The target, an outer membrane lipoprotein-sorting protein from Pseudomonadota, has the sequence: MKHSLWVLSLAAVLPFTASAQDASREAREIIEAVNARNDGAYVSRDATFELTDRRGITRVEKTTGYRKYFGDEKRTVIFYTEPSNVRGTGFLTWDYPDIDAEDDQWLYLPALGKVRRISASDRGDYFLGTDLTYEEIKKENKIEIDDYNFSLLGESEVDGAAVVEIEAIPVNETVARELGYSRIVLSIDPQIQMSRHSEYWDVNGNRLKTIHNGNIEQIDGIWTVTEVNVINHKTDHRTRLLFENIDYETEVPDRTFNRQMLERGLR

The starting design is a 79-residue minibinder: GSGDPVSVEFAKVELMIEAKEALEESPDPIPAAEAVFERYVRLVDADGKLTPEVLERLRAVLDRAIAEWEELERRRGGQ

Predicted complex (target, then binder):
Amino acid sequence: MKHSLWVLSLAAVLPFTASAQDASREAREIIEAVNARNDGAYVSRDATFELTDRRGITRVEKTTGYRKYFGDEKRTVIFYTEPSNVRGTGFLTWDYPDIDAEDDQWLYLPALGKVRRISASDRGDYFLGTDLTYEEIKKENKIEIDDYNFSLLGESEVDGAAVVEIEAIPVNETVARELGYSRIVLSIDPQIQMSRHSEYWDVNGNRLKTIHNGNIEQIDGIWTVTEVNVINHKTDHRTRLLFENIDYETEVPDRTFNRQMLERGLR
Amino acid sequence: GSGDPVSVEFAKVELMIEAKEALEESPDPIPAAEAVFERYVRLVDADGKLTPEVLERLRAVLDRAIAEWEELERRRGGQ
């Protein structure tokens, strides 16, 4: 028994090691499928931010936004339209496919009267008082796959849909510091290739925030999140993001996605 | 009107941007960044939105900008 068990113990270790590699590879393949999903060659939509502080006081800000793919490069622009104190604010991203290229992000604030670049070191900052970071606005339910190591945790259910639970750990301390996370758990629905729910832990391992993607429907054959709810567990602040007037059919002009439009489209 | 001309959250973003510029461009970096901070405090106060909590958050933005700039200056040899 002991001599046979020793040989069997080595064989058991090998299958266990292969099973861990298979689970990690499977998790990454699921994320690759999420990133490959059809979310439209272009889209225009209105988005309303409802921002509620710990006292229960809500403020509402309205935007019009556009996204378009330039090959594998994704460009997104958001223009604030209401209320008057934020009107004319714009945010533009160019999300490059090349892992060695730093993405470009720009912010126009009418009070400052000039376009400013947002550096990679600030991509984990909260976007304009929301509980979503600049990075999260840029990725729009897709995941920068090279930032993380993925692991399969198991299966569960969100809003009646079967999901796969995937852990995402930043690849190094620099990425963790830039994003502000030590750990994410993603609840991915493989039938629609989308995250339905995600949990975040800060760099100290404390619970940070929950993002819930709701009212997911097909619009022009494209699975579309129409409501995002974010709960910040550290501040008790909440962000609700509502999308309306979603149009995947009207082509968006390429010139919509440049810094000149970001500045000029304000007055 | 006198409605809501100041967004505190947008003012925090504006403060960060202008404080970083003052730190990099001014011959007297820290006092220049502090002057930017005081201008934003006055702007928020004039709109009736300055509370101790808001002031603390504006201060935290300035402190972050200075700390990041000081770290950069240490790496440059403190010129």

The site combines a largely hydrophobic patch (target Y80, V86, T89, L107, L109, L112, I118 and L128) with basic K114 and R116 and acidic D122 and D125. The binder meets it mainly through helix 1, with further contacts from helix 3. All structures and binding effects described here are computed predictions, not measurements.

Step 1, D4I, is predicted to be neutral. This binder loop residue grazes target N85 as aspartate and target A111 as isoleucine, and such marginal contacts probably matter little. Binder Y40 also gains a contact with target L112, but the starting design remains the running best.

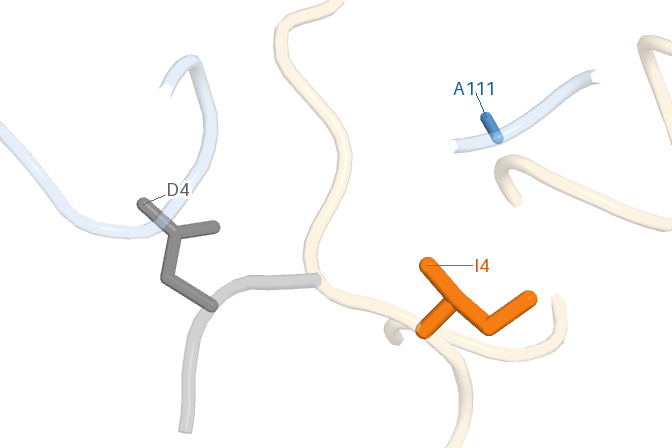
D4I near target A111, with the old binder laid onto the new pose, the old side chain gray, the new one orange and the target residue blue. These views use one predicted model apiece and draw its polar contacts as dashes; only those that persist from model to model count as bonds in the text.

Step 2, I17F, is predicted to be strongly beneficial. In helix 1, the isoleucine rests against target L112 and R116; phenylalanine keeps both and also reaches L107 and L109. The larger ring likely buries more of the hydrophobic patch. I17F is carried forward as the running best.

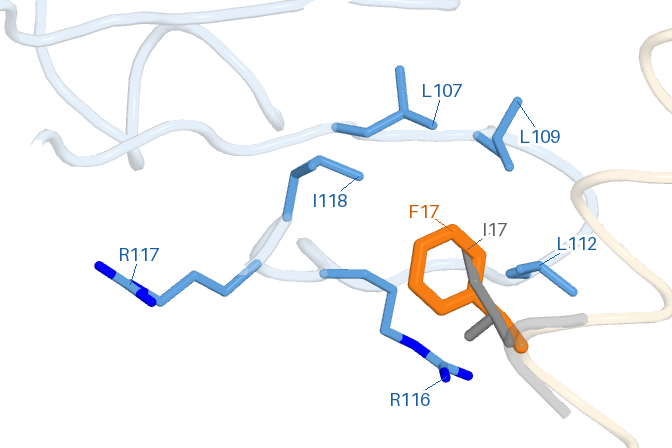
I17F with target L107, L109, L112, R116, R117 and I118.

For step 3, E14T, the prediction is strongly deleterious. The helix 1 glutamate lies against target L109 and L112, presumably through its methylene groups. Threonine keeps only L112, and binder F17 loses target L109 too. A short, β-branched side chain may suit both the surface and the helix poorly.

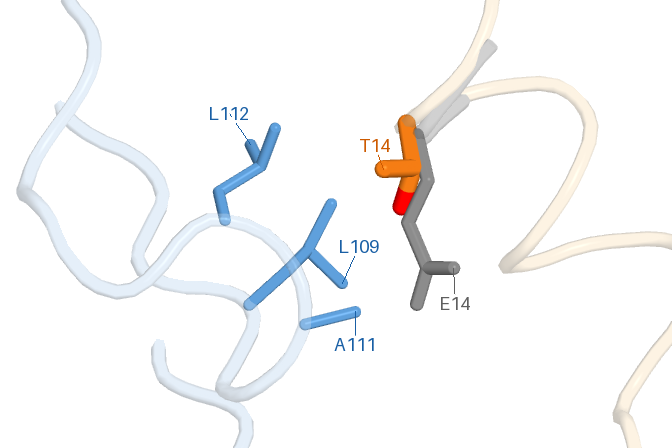
E14T with target L109, A111 and L112.

Step 4 introduces F10N, which is predicted to be deleterious. From helix 1, F10 nestles among target Y80, V86, T89, L109 and L128. Asparagine hydrogen-bonds to T89 and keeps L109 but gives up the rest, suggesting that a polar contact cannot replace the ring's broad packing.

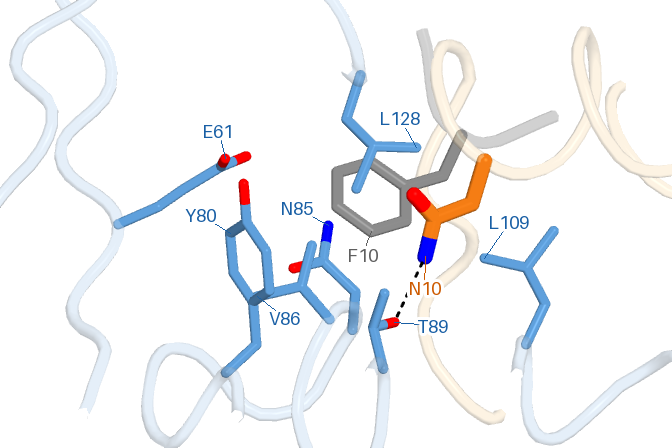
F10N with target E61, Y80, N85, V86, T89, L109 and L128.

In step 5, E21W is predicted to be strongly deleterious. The helix 1 glutamate forms salt bridges with target K114 and R116, whereas tryptophan only brushes R116. Either the lost charge pairs or the added bulk could be responsible, and this mutation alone cannot separate them.

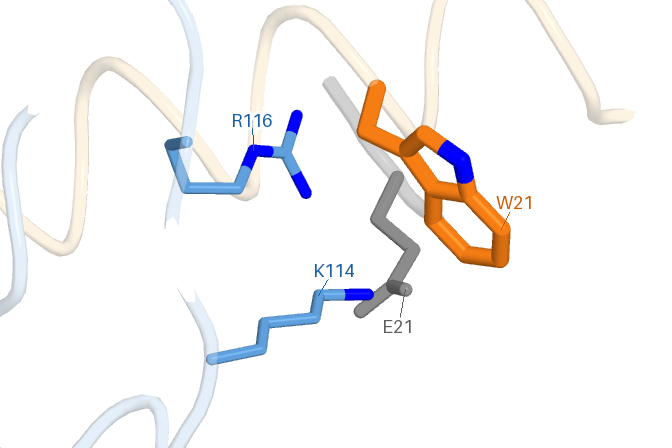
E21W with target K114 and R116.

Step 6, E21A, is predicted to be neutral, leaving the running best unchanged. Alanine loses the same salt bridges and makes no lasting target contact, while binder D4 picks up target S84. The bridges thus appear dispensable, which points to bulk as tryptophan's problem.

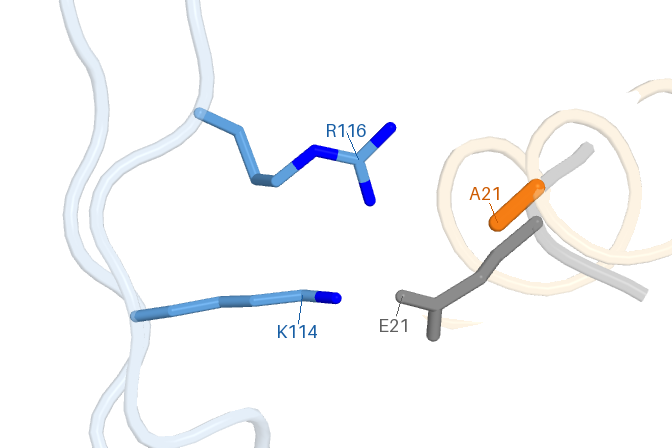
E21A with target K114 and R116.

E18L, in step 7, has a deleterious predicted effect. Both side chains touch target L112 from helix 1, so local packing does not explain it. On helix 3, binder R64 loses its salt bridges to target D122 and D125, which may outweigh the relief of binder E68 no longer lying near the like charge of D122.

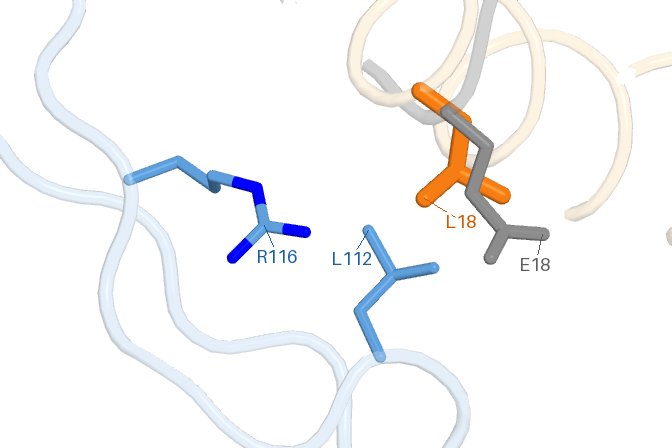
E18L with target L112 and R116.

Step 8, F10Q, is predicted to be strongly deleterious. The binder can no longer be placed reliably on the target, so no new contacts can be read. As with asparagine, a polar amide is probably a poor substitute for a ring in the hydrophobic patch.

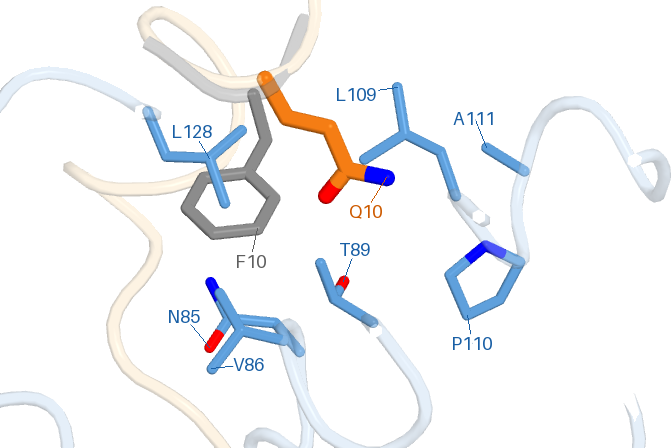
F10Q with target N85, V86, T89, L109, P110, A111 and L128.

In step 9, E14A is predicted to be deleterious. Alanine retains target L112 but not L109; binder F17 also loses L109, and binder R64 its bridge to target D122. Since alanine favors helices, the cost suggests that glutamate's reach matters in itself.

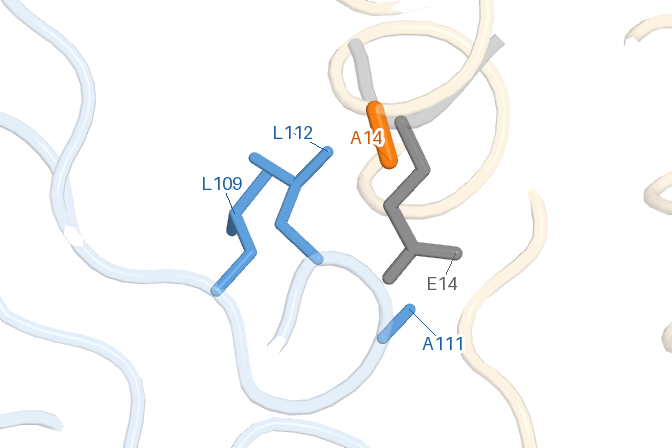
E14A with target L109, A111 and L112.

Step 10 makes E14V, with a strongly deleterious predicted effect. Valine touches target L109 and L112 just as glutamate does, but the pose shifts and binder F17 loses both. Valine and threonine each fare worse than alanine, consistent with an added penalty for β-branching in this helix.

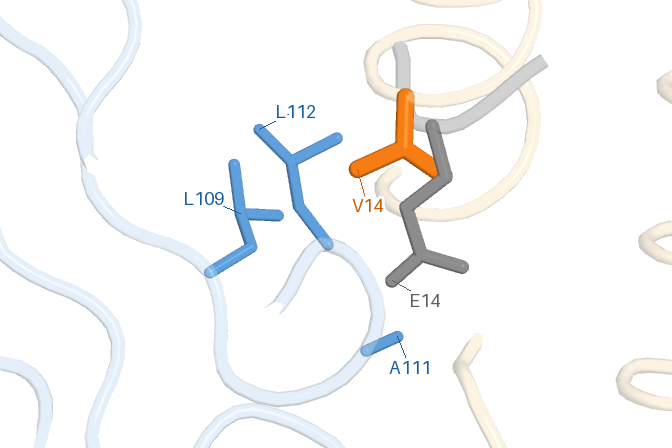
E14V with target L109, A111 and L112.

Step 11, V13L, is predicted to be deleterious. In the running best, this helix 1 valine sits against target L109 and L128. Leucine meets L107 instead, in a shifted pose that separates binder F10 from target Y80 and binder E14 from target L109. The space seems better fitted to the smaller residue.

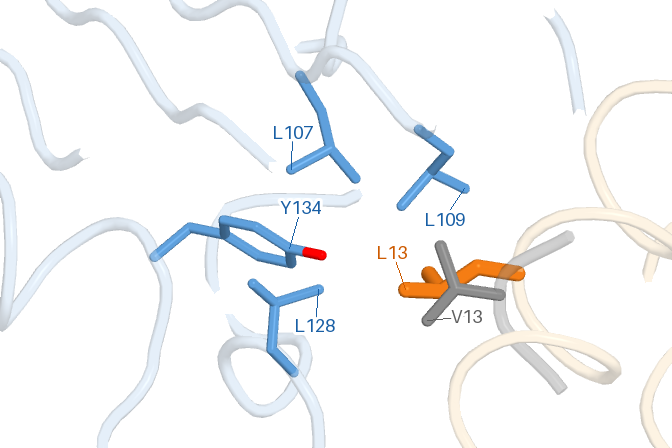
V13L with target L107, L109, L128 and Y134.

For step 12, F10I, the prediction is strongly deleterious. Of the ring's partners, isoleucine keeps only target V86 and L109. The binder shifts, and its F17 leaves target L109 and L112. Hydrophobicity alone appears insufficient without phenylalanine's size and flat shape.

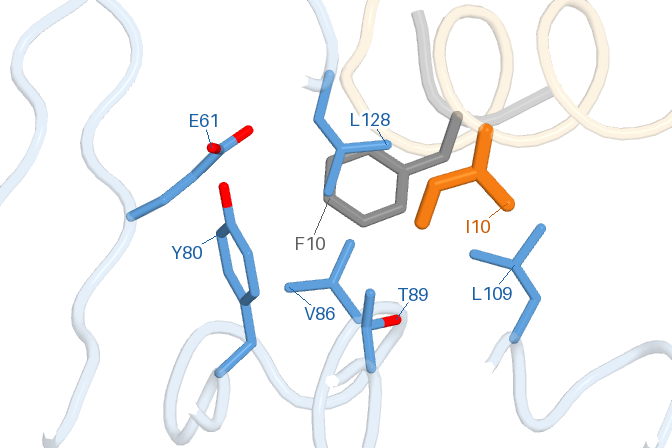
F10I with target E61, Y80, V86, T89, L109 and L128.

F10R, in step 13, is predicted to be strongly deleterious. Arginine forms a salt bridge with target E61, hydrogen-bonds to T89 and touches V86 and L128, but loses Y80 and L109. Binder R57 also comes near the like charge of target R54. The new polar bonds probably fail to repay the cost of placing a charge in hydrophobic surroundings.

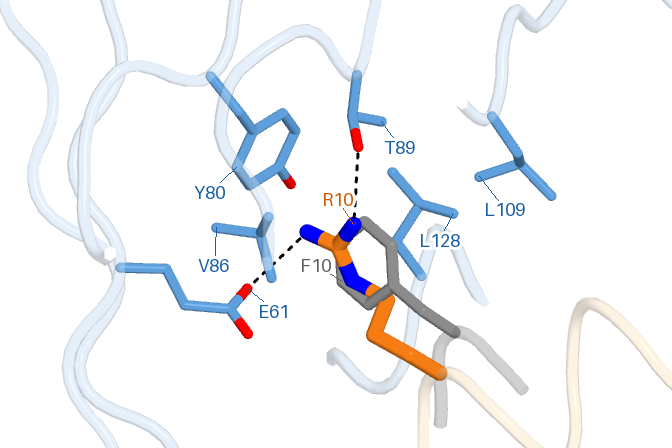
F10R with target E61, Y80, V86, T89, L109 and L128.

Step 14, F10A, is predicted to be strongly deleterious. With the ring removed, the position touches only target L109, and the binder adopts a different pose. This supports a role for F10 as an anchor for helix 1.

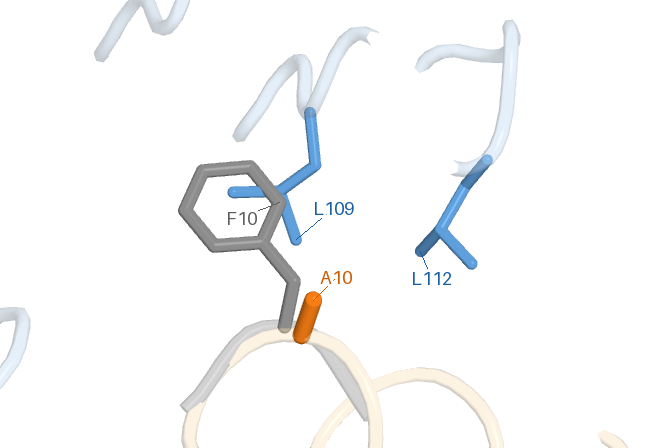
F10A with target L109 and L112, the old binder laid onto the new pose.

In step 15, K20R is predicted to be beneficial. Both lysine and arginine bridge from helix 1 to target D122, so the contacts alone do not explain the gain; the guanidinium group may pair better with the carboxylate. Binder F17 loses target L109 here too, so that contact is apparently not essential. K20R joins I17F in the running best.

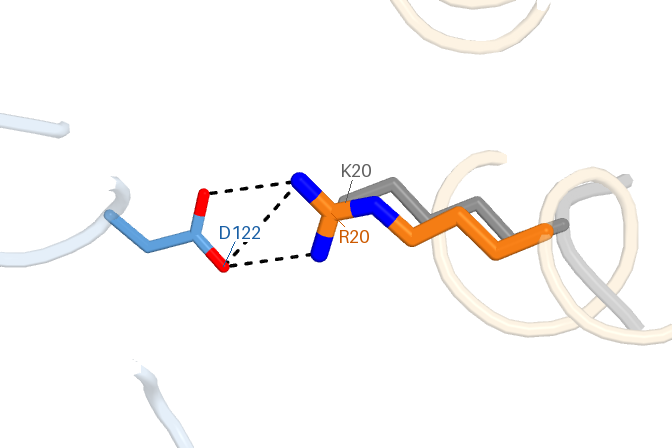
K20R with target D122.

Step 16 introduces F17Y, which is predicted to be deleterious. In the running best, F17 lies against target L112, R116 and I118, with a backbone hydrogen bond to R116. Tyrosine leaves L112 and hydrogen-bonds to target D122 and the backbone of S119. The pose shifts, breaking the hydrogen bonds from binder D4 and P5 to target S84 and N85 and parting binder F10 from target Y80. Satisfying the hydroxyl may draw the helix out of its better position.

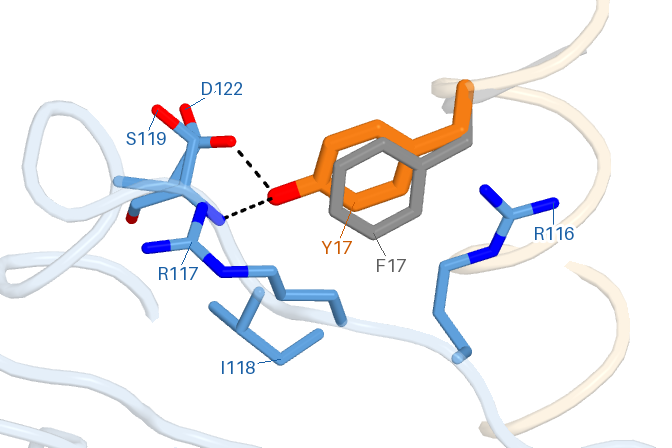
F17Y with target R116, R117, I118, S119 and D122, the old binder laid onto the new pose.

The best design overall is I17F+K20R, with a confidently modelled interface and a large predicted improvement over the start: GSGDPVSVEFAKVELMFEAREALEESPDPIPAAEAVFERYVRLVDADGKLTPEVLERLRAVLDRAIAEWEELERRRGGQ

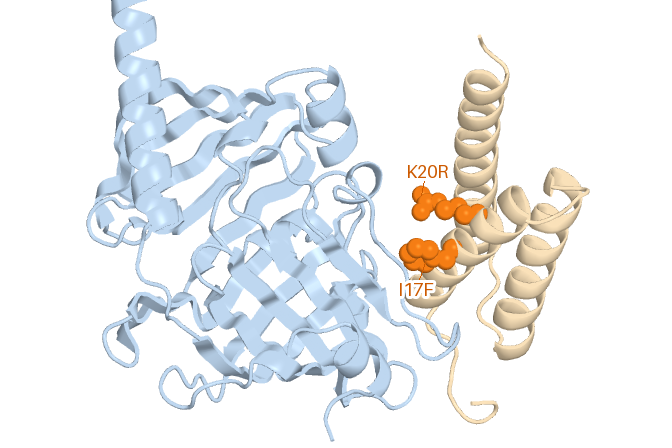
The final complex, with the target pale blue, the binder pale orange and the side chains that differ from the start as orange spheres.

Against this target, the predictions favor a helix that presents phenylalanine at binder positions 10 and 17, the first among target Y80, V86, T89, L109 and L128, the second against L112, R116 and I118. Around these rings they prefer a compact valine at binder position 13 and glutamates at 14 and 18. Arginine is favored over lysine at binder position 20, facing target D122, and binder R64 adds bridges to target D122 and D125, although no mutation tests it directly. Binder position 21 accepts glutamate or alanine.

The predictions disfavor polar, charged or aliphatic replacements for binder F10, a hydroxyl on F17, short or especially β-branched residues at 14, leucine at 13 or 18, and tryptophan at 21. In this series, keeping both rings seated appears to be worth more than adding hydrogen bonds or salt bridges at their expense.